Q: How does a binder cover a surface where acidic side chains lie beside hydrophobic ones, given that burying a charge without a partner is costly? That is the problem at this site, formed by helices and a strand of a type II toxin-antitoxin system RelE/ParE family toxin.

The target: MPYTIFITPTAAEDIADGVEHYNAIATDLGYRFADLVAEYFGRIAELPTASAVRYRDVRCKPMKRFPYLIMFTIDEDTHAVNILRVFNTYQEPLY

The starting binder, a nanobody: EVQLVESGGGVVQPGGSLRLSCVASRITYGTIIMAWYRQTPGNQRDWLATIYSRGSTRYADSVKGRFTVSRDNAKNTVYLQMNSLRPEDTALYYCRDILPQYWGQGTLVTVSS

Structure prediction before any mutation:
């Protein structure tokens, strides 16, 4: 049974910033970025433990094609994943 | 878990207009990316339009110029304004939250004379 995905306000702003960033670079590129984010959220929901723990209970999933990292935690009690960040890997972590 | 409820479907004449609504509830943060789809019996759901959190929109070629997606973030509601309706627009219309992925129950639109 797939995990329920919850997105923090910070991660939601990360995604919105990424969409605007790539749309400013090329027509519809930000929309392709958002589509790939959704695909990765689906993969995480199916098997969140496939991503290694990096610090305490935080896990990281790097994206292909875009230099972004999805950071999340697992809440086994609620069968949920909390998406903490979706941020550019060329920047320092903001968590 | 997010719940999406569509409304506004009904019967209209060709050339008529309808406005569909999709209300999101049980959310901890507003919806990021919302989309409209439609489905006829025996077929897959067809994408129609997408609206992003900051207001940008995309449309399928089949509905460009006739359909307009909009949002009211204060009400957590997304709208689909459908103008110049044709008999081939008859379908069950769904809203979908893309991030994360959830579907509504659908609202029926029938276009006939």
């Amino acid at each position: 049974m797939p995990y329920t995905i919850f997105i923090t306000p910070t991660a939601a702003e990360d995604i919105a910033d990424g969409v605007e960033h790539y749309n400013a670079i090329a027509t519809d590129l930000g929309y392709r970025f958002a589509d790939l984010v959704a695909e990765y959220f689906g993969r995480i929901a199916e098997l969140p433990t496939a991503s290694a723990v990096r610090y305490r209970d935080v896990r990281c999933k790097p994206m292909k094609r875009f230099p972004y990292l999805i950071m999340f935690t697992i809440d086994e009690d609620t069968h949920a994943v909390n998406i903490l960040r979706v941020f550019n890997t060329y920047q320092e972590p903001l968590y | 878990e997010v719940q999406l409820v569509e409304s506004g479907g009904g019967v209209v004449q060709p050339g008529g207009s309808l406005r569909l609504s999709c209300v999101a509830s049980r959310i901890t943060y507003g919806t990021i990316i919302m989309a409209w789809y439609r489905q006829t019996p025996g077929n897959q759901r067809d994408w129609l339009a997408t609206i992003y959190s900051r207001g940008s929109t995309r449309y399928a070629d089949s509905v460009k110029g006739r359909f307009t997606v909009s949002r009211d973030n204060a009400k957590n509601t997304v709208y689909l304004q459908m103008n110049s309706l044709r008999p081939e627009d008859t379908a069950l219309y769904y809203c979908r939250d893309i991030l994360p992925q959830y579907w509504g129950q659908g609202t029926l639109v029938t276009v006939s004379s």

A: All structures and binding changes here are computed predictions, not observations. Numbering is sequential along each chain, without an antibody scheme.

All three binding loops reach the target. In CDR1, Tyr29 meets target Pro9 and Ala12 and hydrogen-bonds to Glu13, while binder Ile32 lies against target Ile7, Ala12 and Ile15. In CDR2, Arg54 forms salt bridges with target Glu13, Asp17 and Glu20, and binder Tyr52 and Arg58 meet target Tyr31, with Tyr52 also reaching target Val19. In CDR3, Leu99 sits among target Ile15, Val37, Ala38 and Phe41. This is our initial working design.

Q: What happens to affinity with the binder mutations Tyr29→Phe and Arg58→Asn?

A: Predicted affinity falls sharply, and the variant cannot be placed reliably. Phenylalanine lacks the hydroxyl for bonding to target Glu13, and asparagine may be too short for target Tyr31. Either loss could matter.

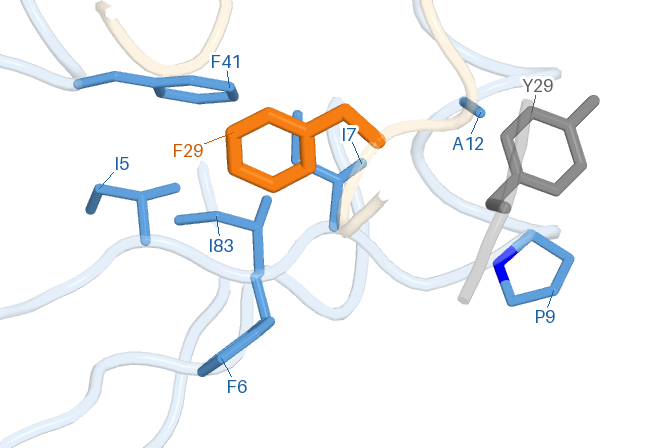
Tyr29→Phe overlaid on the earlier pose near target Pro9 and Ala12, with the old side chain gray, the new orange and target residues blue. In every panel, a dashed line is a polar contact in that particular model; the discussion ignores those that don't recur across predictions.

Q: What verdict would you give Ser56→Asp with Pro100→Thr?

A: Favourable; predicted binding goes up. In CDR2, Asp56 meets target Tyr31, where serine had no stable contact. In CDR3, Thr100 rests against target Ile5, which proline only grazed, and binder Leu99 gains target Ile7. Either mutation may be responsible, and both enter the working design.

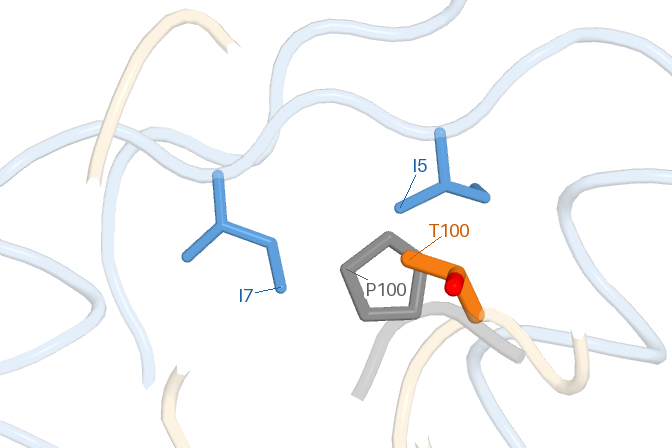
Pro100→Thr beside target Ile5 and Ile7.

Q: Imagine changing the working design only by Ile33→Phe. How would affinity compare?

A: It is predicted to be comparable. This CDR1 residue goes from brushing target Ala34 to contacting Ile15 and Val19, but binder Ile32 loses target Ala12 and binder Leu99 loses target Ala38. The changes may cancel, and Ile33 stays.

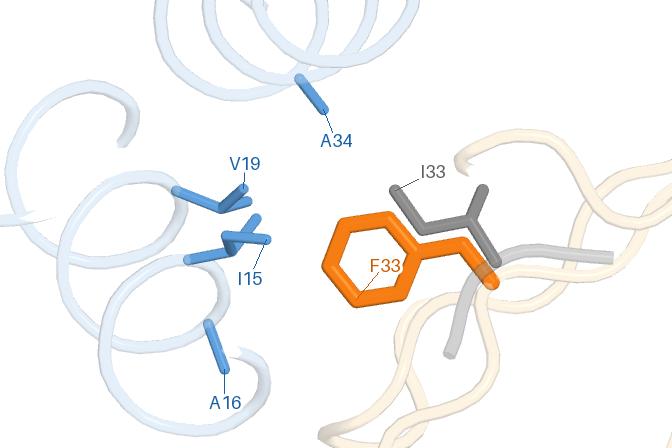
Ile33→Phe among target Ile15, Val19 and Ala34.

Q: Is Arg54→Ile with Gln101→His an upgrade or a downgrade?

A: A large predicted downgrade. Ile54 gives up the salt bridges to target Glu13, Asp17 and Glu20. In CDR3, His101 bonds to the backbone of target Ala38 and meets Gly42, both only skimmed by glutamine, while binder Arg58 gains a salt bridge to target Asp35. The lost charge pairing probably outweighs these gains.

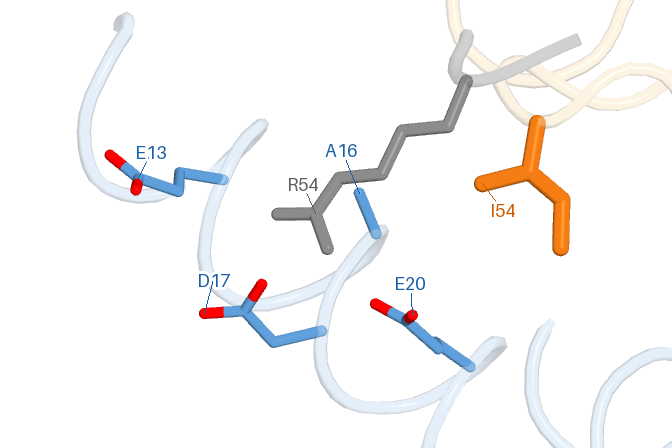
Arg54→Ile facing target Glu13, Asp17 and Glu20.

Q: What do Ile33→Ser and Asp56→Ser do to affinity?

A: Modelled affinity drops steeply, with no dependable placement. Reverting Asp56 may sacrifice its contact with target Tyr31. Binder Ile33 hardly reaches the target, but a small polar replacement could leave its loop less supported.

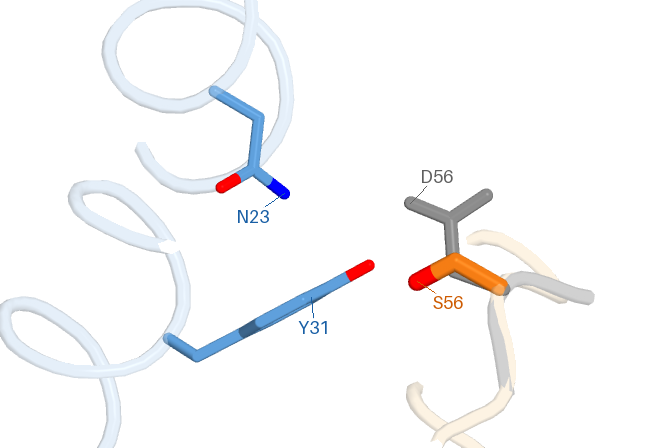
Asp56→Ser overlaid on the earlier pose near target Asn23 and Tyr31.

Q: How would you judge Leu99→Phe with Thr100→Asp?

A: Neutral; predicted binding is flat. Phe99 keeps leucine's hydrophobic partners and adds target Val37, and binder Ile98 gains target Ala38, but Asp100 loses target Ile5. Fuller packing may offset that loss. Neither mutation is kept.

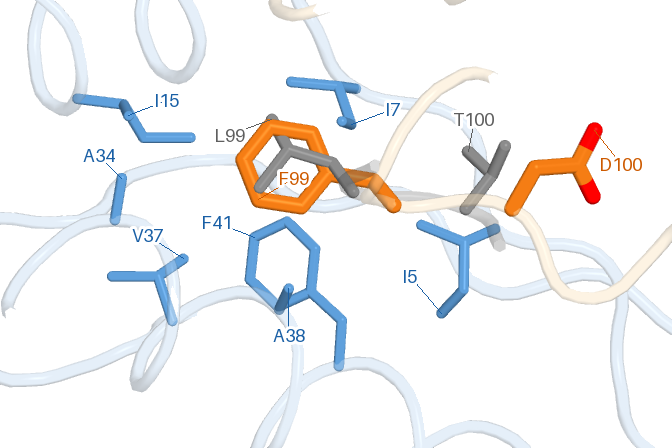
Leu99→Phe and Thr100→Asp with target Ile5, Ile7, Val37 and Phe41.

Q: Suppose a variant differs by Ser53→Thr and Arg58→Lys. How does it compare?

A: Much lower affinity is expected, and its position is uncertain. Threonine adds bulk where CDR2 skims target Ala16, while lysine keeps the charge but lacks arginine's flat end, which may suit target Tyr31. The two effects cannot be separated.

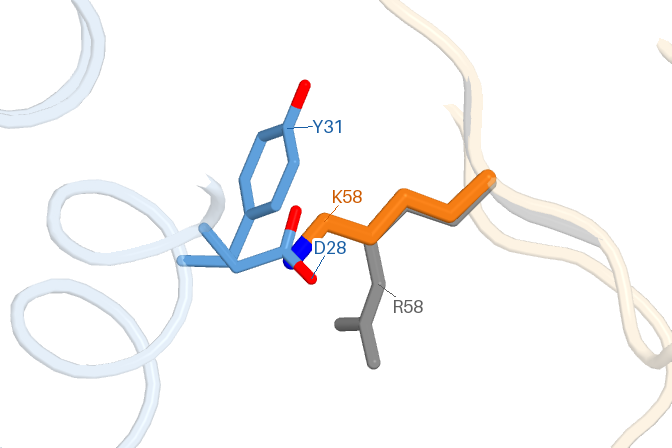
Arg58→Lys overlaid on the earlier pose near target Asp28 and Tyr31.

Q: Is Arg54→His alone a step up or down?

A: A long step down in predicted binding, with no trustworthy arrangement. Histidine is shorter and mostly neutral, so it probably cannot replace arginine across target Glu13, Asp17 and Glu20, which line one face of a helix.

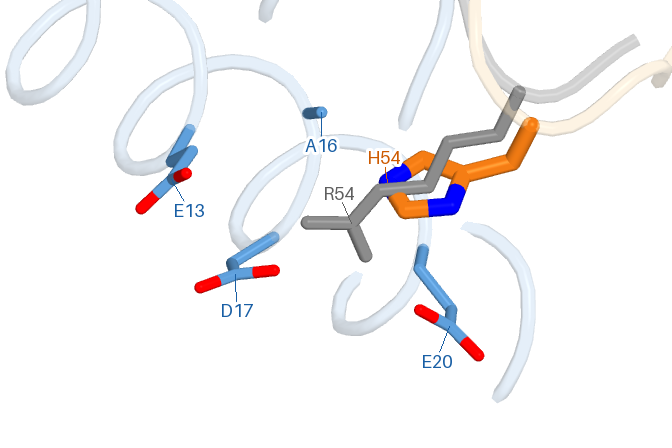
Arg54→His beside target Glu13, Asp17 and Glu20.

Q: What happens with Thr28→Tyr and Tyr52→Leu?

A: Predicted affinity falls. In CDR1, Tyr28 reaches target Phe6, where threonine had no steady partner, and Leu52 keeps target Tyr31 while adding Val19. However, binder Asp56 loses target Tyr31, and binder Leu99 loses target Ala38 and Phe41. The new contacts may come at the expense of better ones.

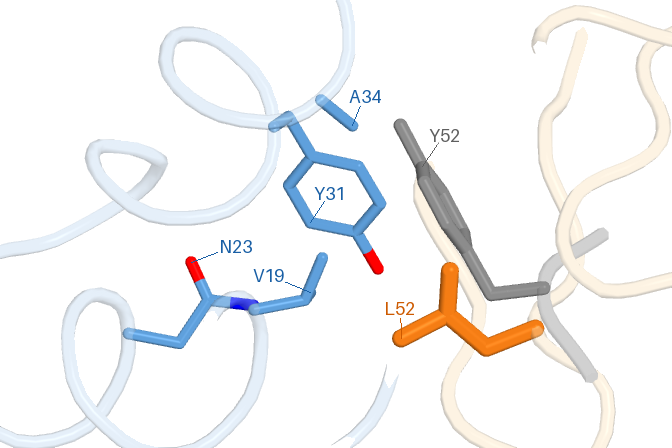
Tyr52→Leu near target Val19 and Tyr31.

Q: Your verdict on Tyr52→Arg with Asp56→Thr?

A: Strongly unfavourable for computed binding. Both positions leave target Tyr31, and the binder sits differently, with Arg52 pairing with target Glu13, Asp17 and Glu20. Those salt bridges apparently cannot make up for the lost arrangement.

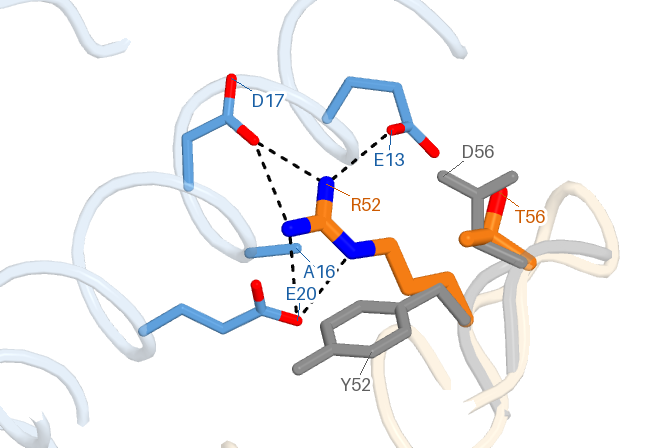
Tyr52→Arg and Asp56→Thr with target Glu13, Asp17 and Glu20, the old binder overlaid on the new pose.

Q: If the only difference is Thr57→Lys, how does affinity compare?

A: It is roughly unchanged in the prediction. Neither side chain at this CDR2 position engages the target consistently, which probably explains the indifference. Thr57 stays.

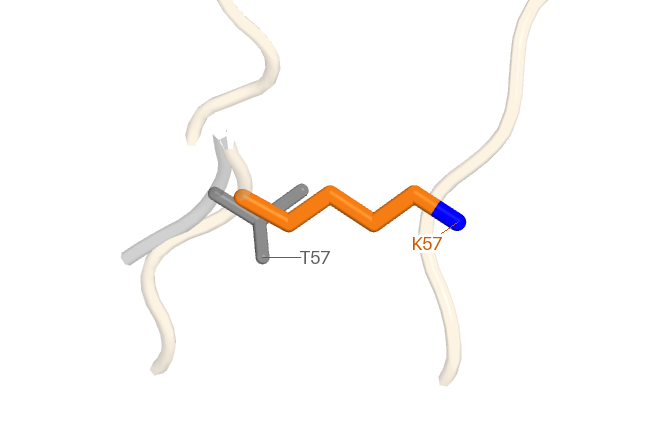
Thr57→Lys, with no target residue close enough to show.

Q: Upgrade or downgrade for Tyr52→Phe?

A: A severe predicted downgrade. The ring exchanges target Tyr31 for Val19. Only a hydroxyl is removed, so that group may help position the ring, although no hydrogen bond to the target appears that would explain so large a loss.

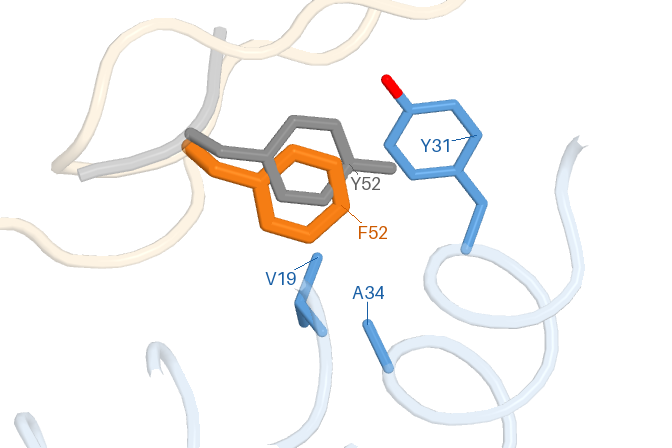
Tyr52→Phe among target Val19, Tyr31 and Ala34.

Q: How does affinity respond to Leu99→Pro and Tyr102→Ile?

A: It is predicted to plunge, and no clear binding geometry emerges. Proline could bend CDR3 and forfeit leucine's contacts with target Ile7, Ile15, Ala38 and Phe41. Binder Tyr102 only grazes target Thr4, but its replacement may also contribute.

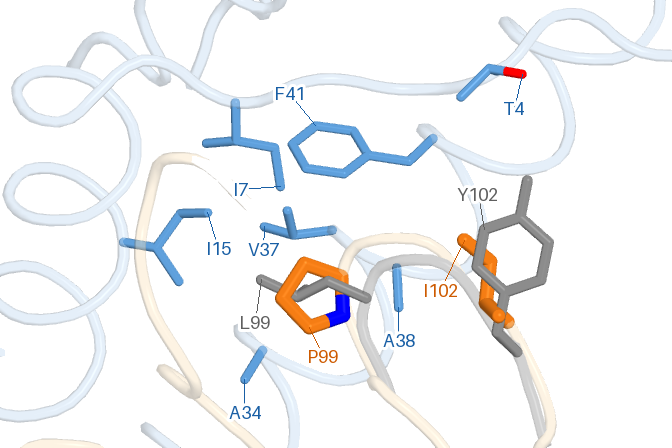
Leu99→Pro and Tyr102→Ile with target Thr4, Ile7, Ala38 and Phe41.

Q: What is the verdict on Tyr29→Met with Ile98→Val?

A: Favourable; modelled binding goes up. Met29 gives up tyrosine's contact with target Pro9, and Val98 in CDR3, like isoleucine, merely brushes target Ala38. Binder Gln101 gains a hydrogen bond to that alanine's backbone, while binder Ile32 loses target Ala12. Contacts at the mutated positions do not explain the gain. Both mutations join the working design.

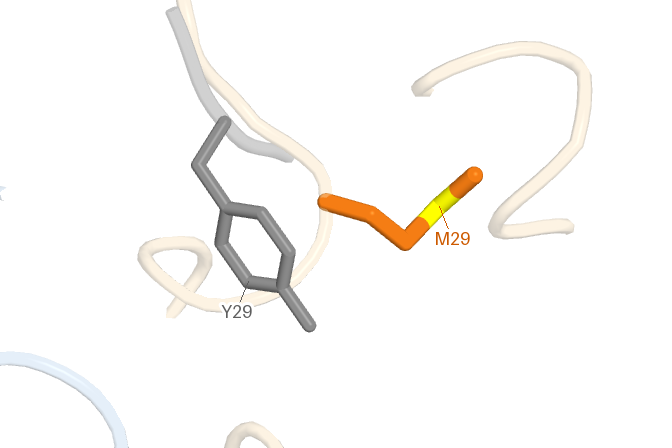
Tyr29→Met, the old binder overlaid on the new pose, with no target residue near enough to show.

Q: Picture that design with just Thr100→His. How does it compare?

A: Higher affinity is predicted. Threonine by now contacts target Ile7, whereas histidine reaches both Ile5 and Ile7. Its broader ring probably covers this hydrophobic strand better. His100 is carried forward.

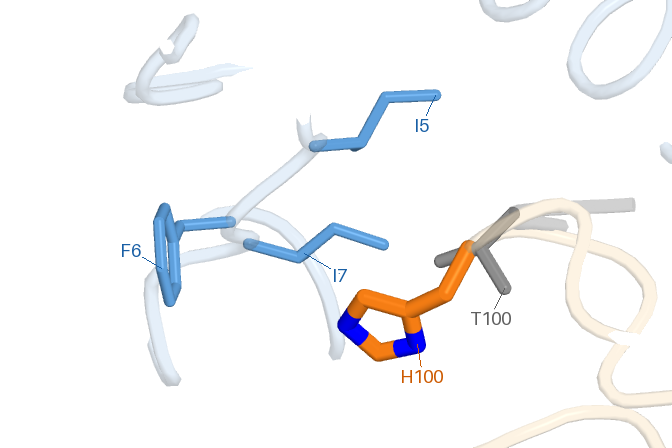
Thr100→His against target Ile5, Phe6 and Ile7.

Q: Is Asp56→Lys with Val98→Met an upgrade or a downgrade?

A: A major predicted downgrade. Lys56 still touches target Tyr31 but loses the hydrogen bond that aspartate now makes there, and pairs with target Asp28. The binder shifts, and its Arg54 loses target Glu13, Ala16 and Asp17, probably a poor exchange. Met98, like valine, only skims target Ala38, though either mutation could drive the shift.

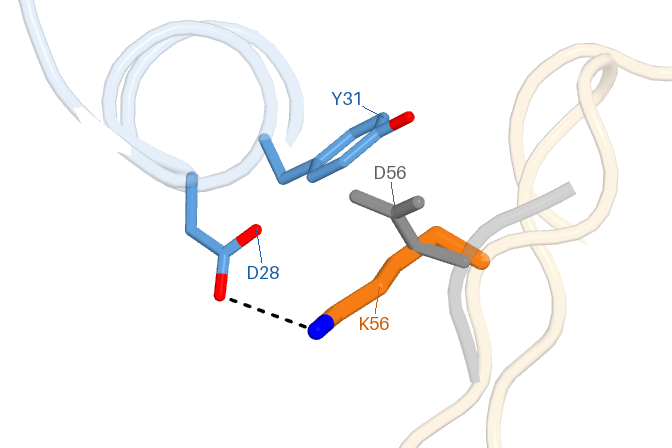
Asp56→Lys with target Asp28 and Tyr31, the old binder overlaid on the new pose.

Q: What happens when Tyr52→Ala and Leu99→Gly are introduced?

A: Computed affinity falls heavily, leaving no credible placement. The variant removes both the ring that meets target Tyr31 and the side chain that meets target Ile7, Ala38 and Phe41, presumably leaving both patches poorly covered.

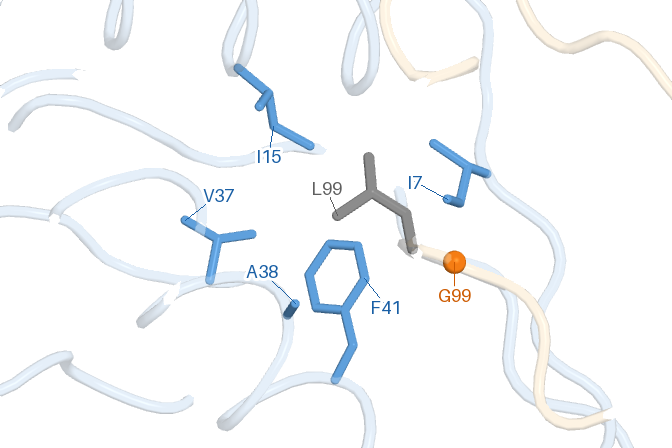
Leu99→Gly overlaid on the earlier pose near target Ile7, Ala38 and Phe41.

Q: How do you rate Tyr52→Thr with Arg54→Phe?

A: Very unfavourable; predicted binding goes far down, and the geometry is unresolved. Threonine probably falls short of target Tyr31, and phenylalanine offers no charge to the target acids that arginine pairs with.

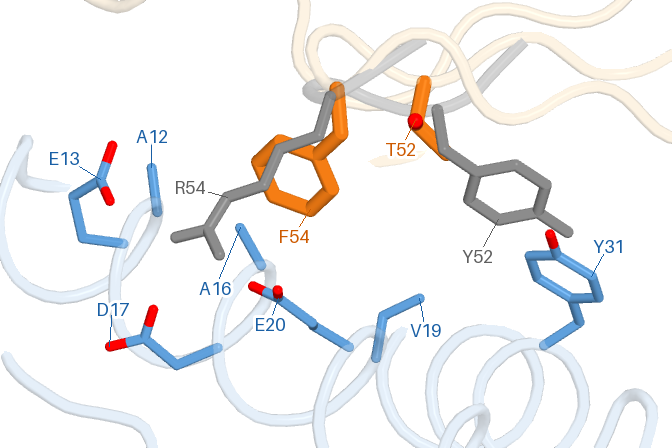
Tyr52→Thr and Arg54→Phe overlaid on the earlier pose near target Glu13, Asp17, Glu20 and Tyr31.

Q: Which design is best overall?

A: The one carrying Tyr29→Met, Ser56→Asp, Ile98→Val and Pro100→His. It is predicted to bind far better than the start, with a confidently modelled interface.

Its sequence: EVQLVESGGGVVQPGGSLRLSCVASRITMGTIIMAWYRQTPGNQRDWLATIYSRGDTRYADSVKGRFTVSRDNAKNTVYLQMNSLRPEDTALYYCRDVLHQYWGQGTLVTVSS

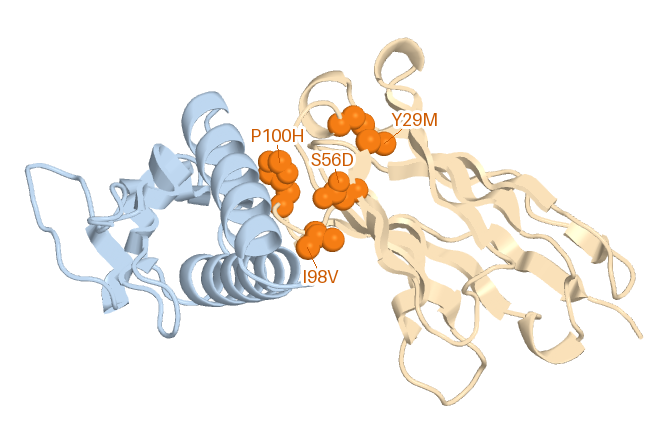
The final complex, with the target pale blue, the binder pale orange and side chains that differ from the start as orange spheres.

Q: What does this target want from a binder?

A: The predictions favour a long, positive arginine at binder position 54, spanning target Glu13, Asp17 and Glu20. Around target Tyr31, they favour binder Tyr52 with its hydroxyl, a hydrogen-bonding Asp56, and Arg58, which also pairs with target Asp35. The evidence for positions 56 and 58 comes only from paired mutations.

In CDR3, they favour a substantial hydrophobic residue at 99, leucine or possibly phenylalanine, against target Ile7, Ala38 and Phe41. Histidine at 100 covers target Ile5 and Ile7, and binder Gln101 bonds to the backbone of target Ala38.

They argue against replacing binder Arg54 or Tyr52 and, less directly, against glycine or proline at 99 and lysine at 56. They also discourage gaining a new contact at the cost of those already holding the acidic helix, target Tyr31 or the hydrophobic patch.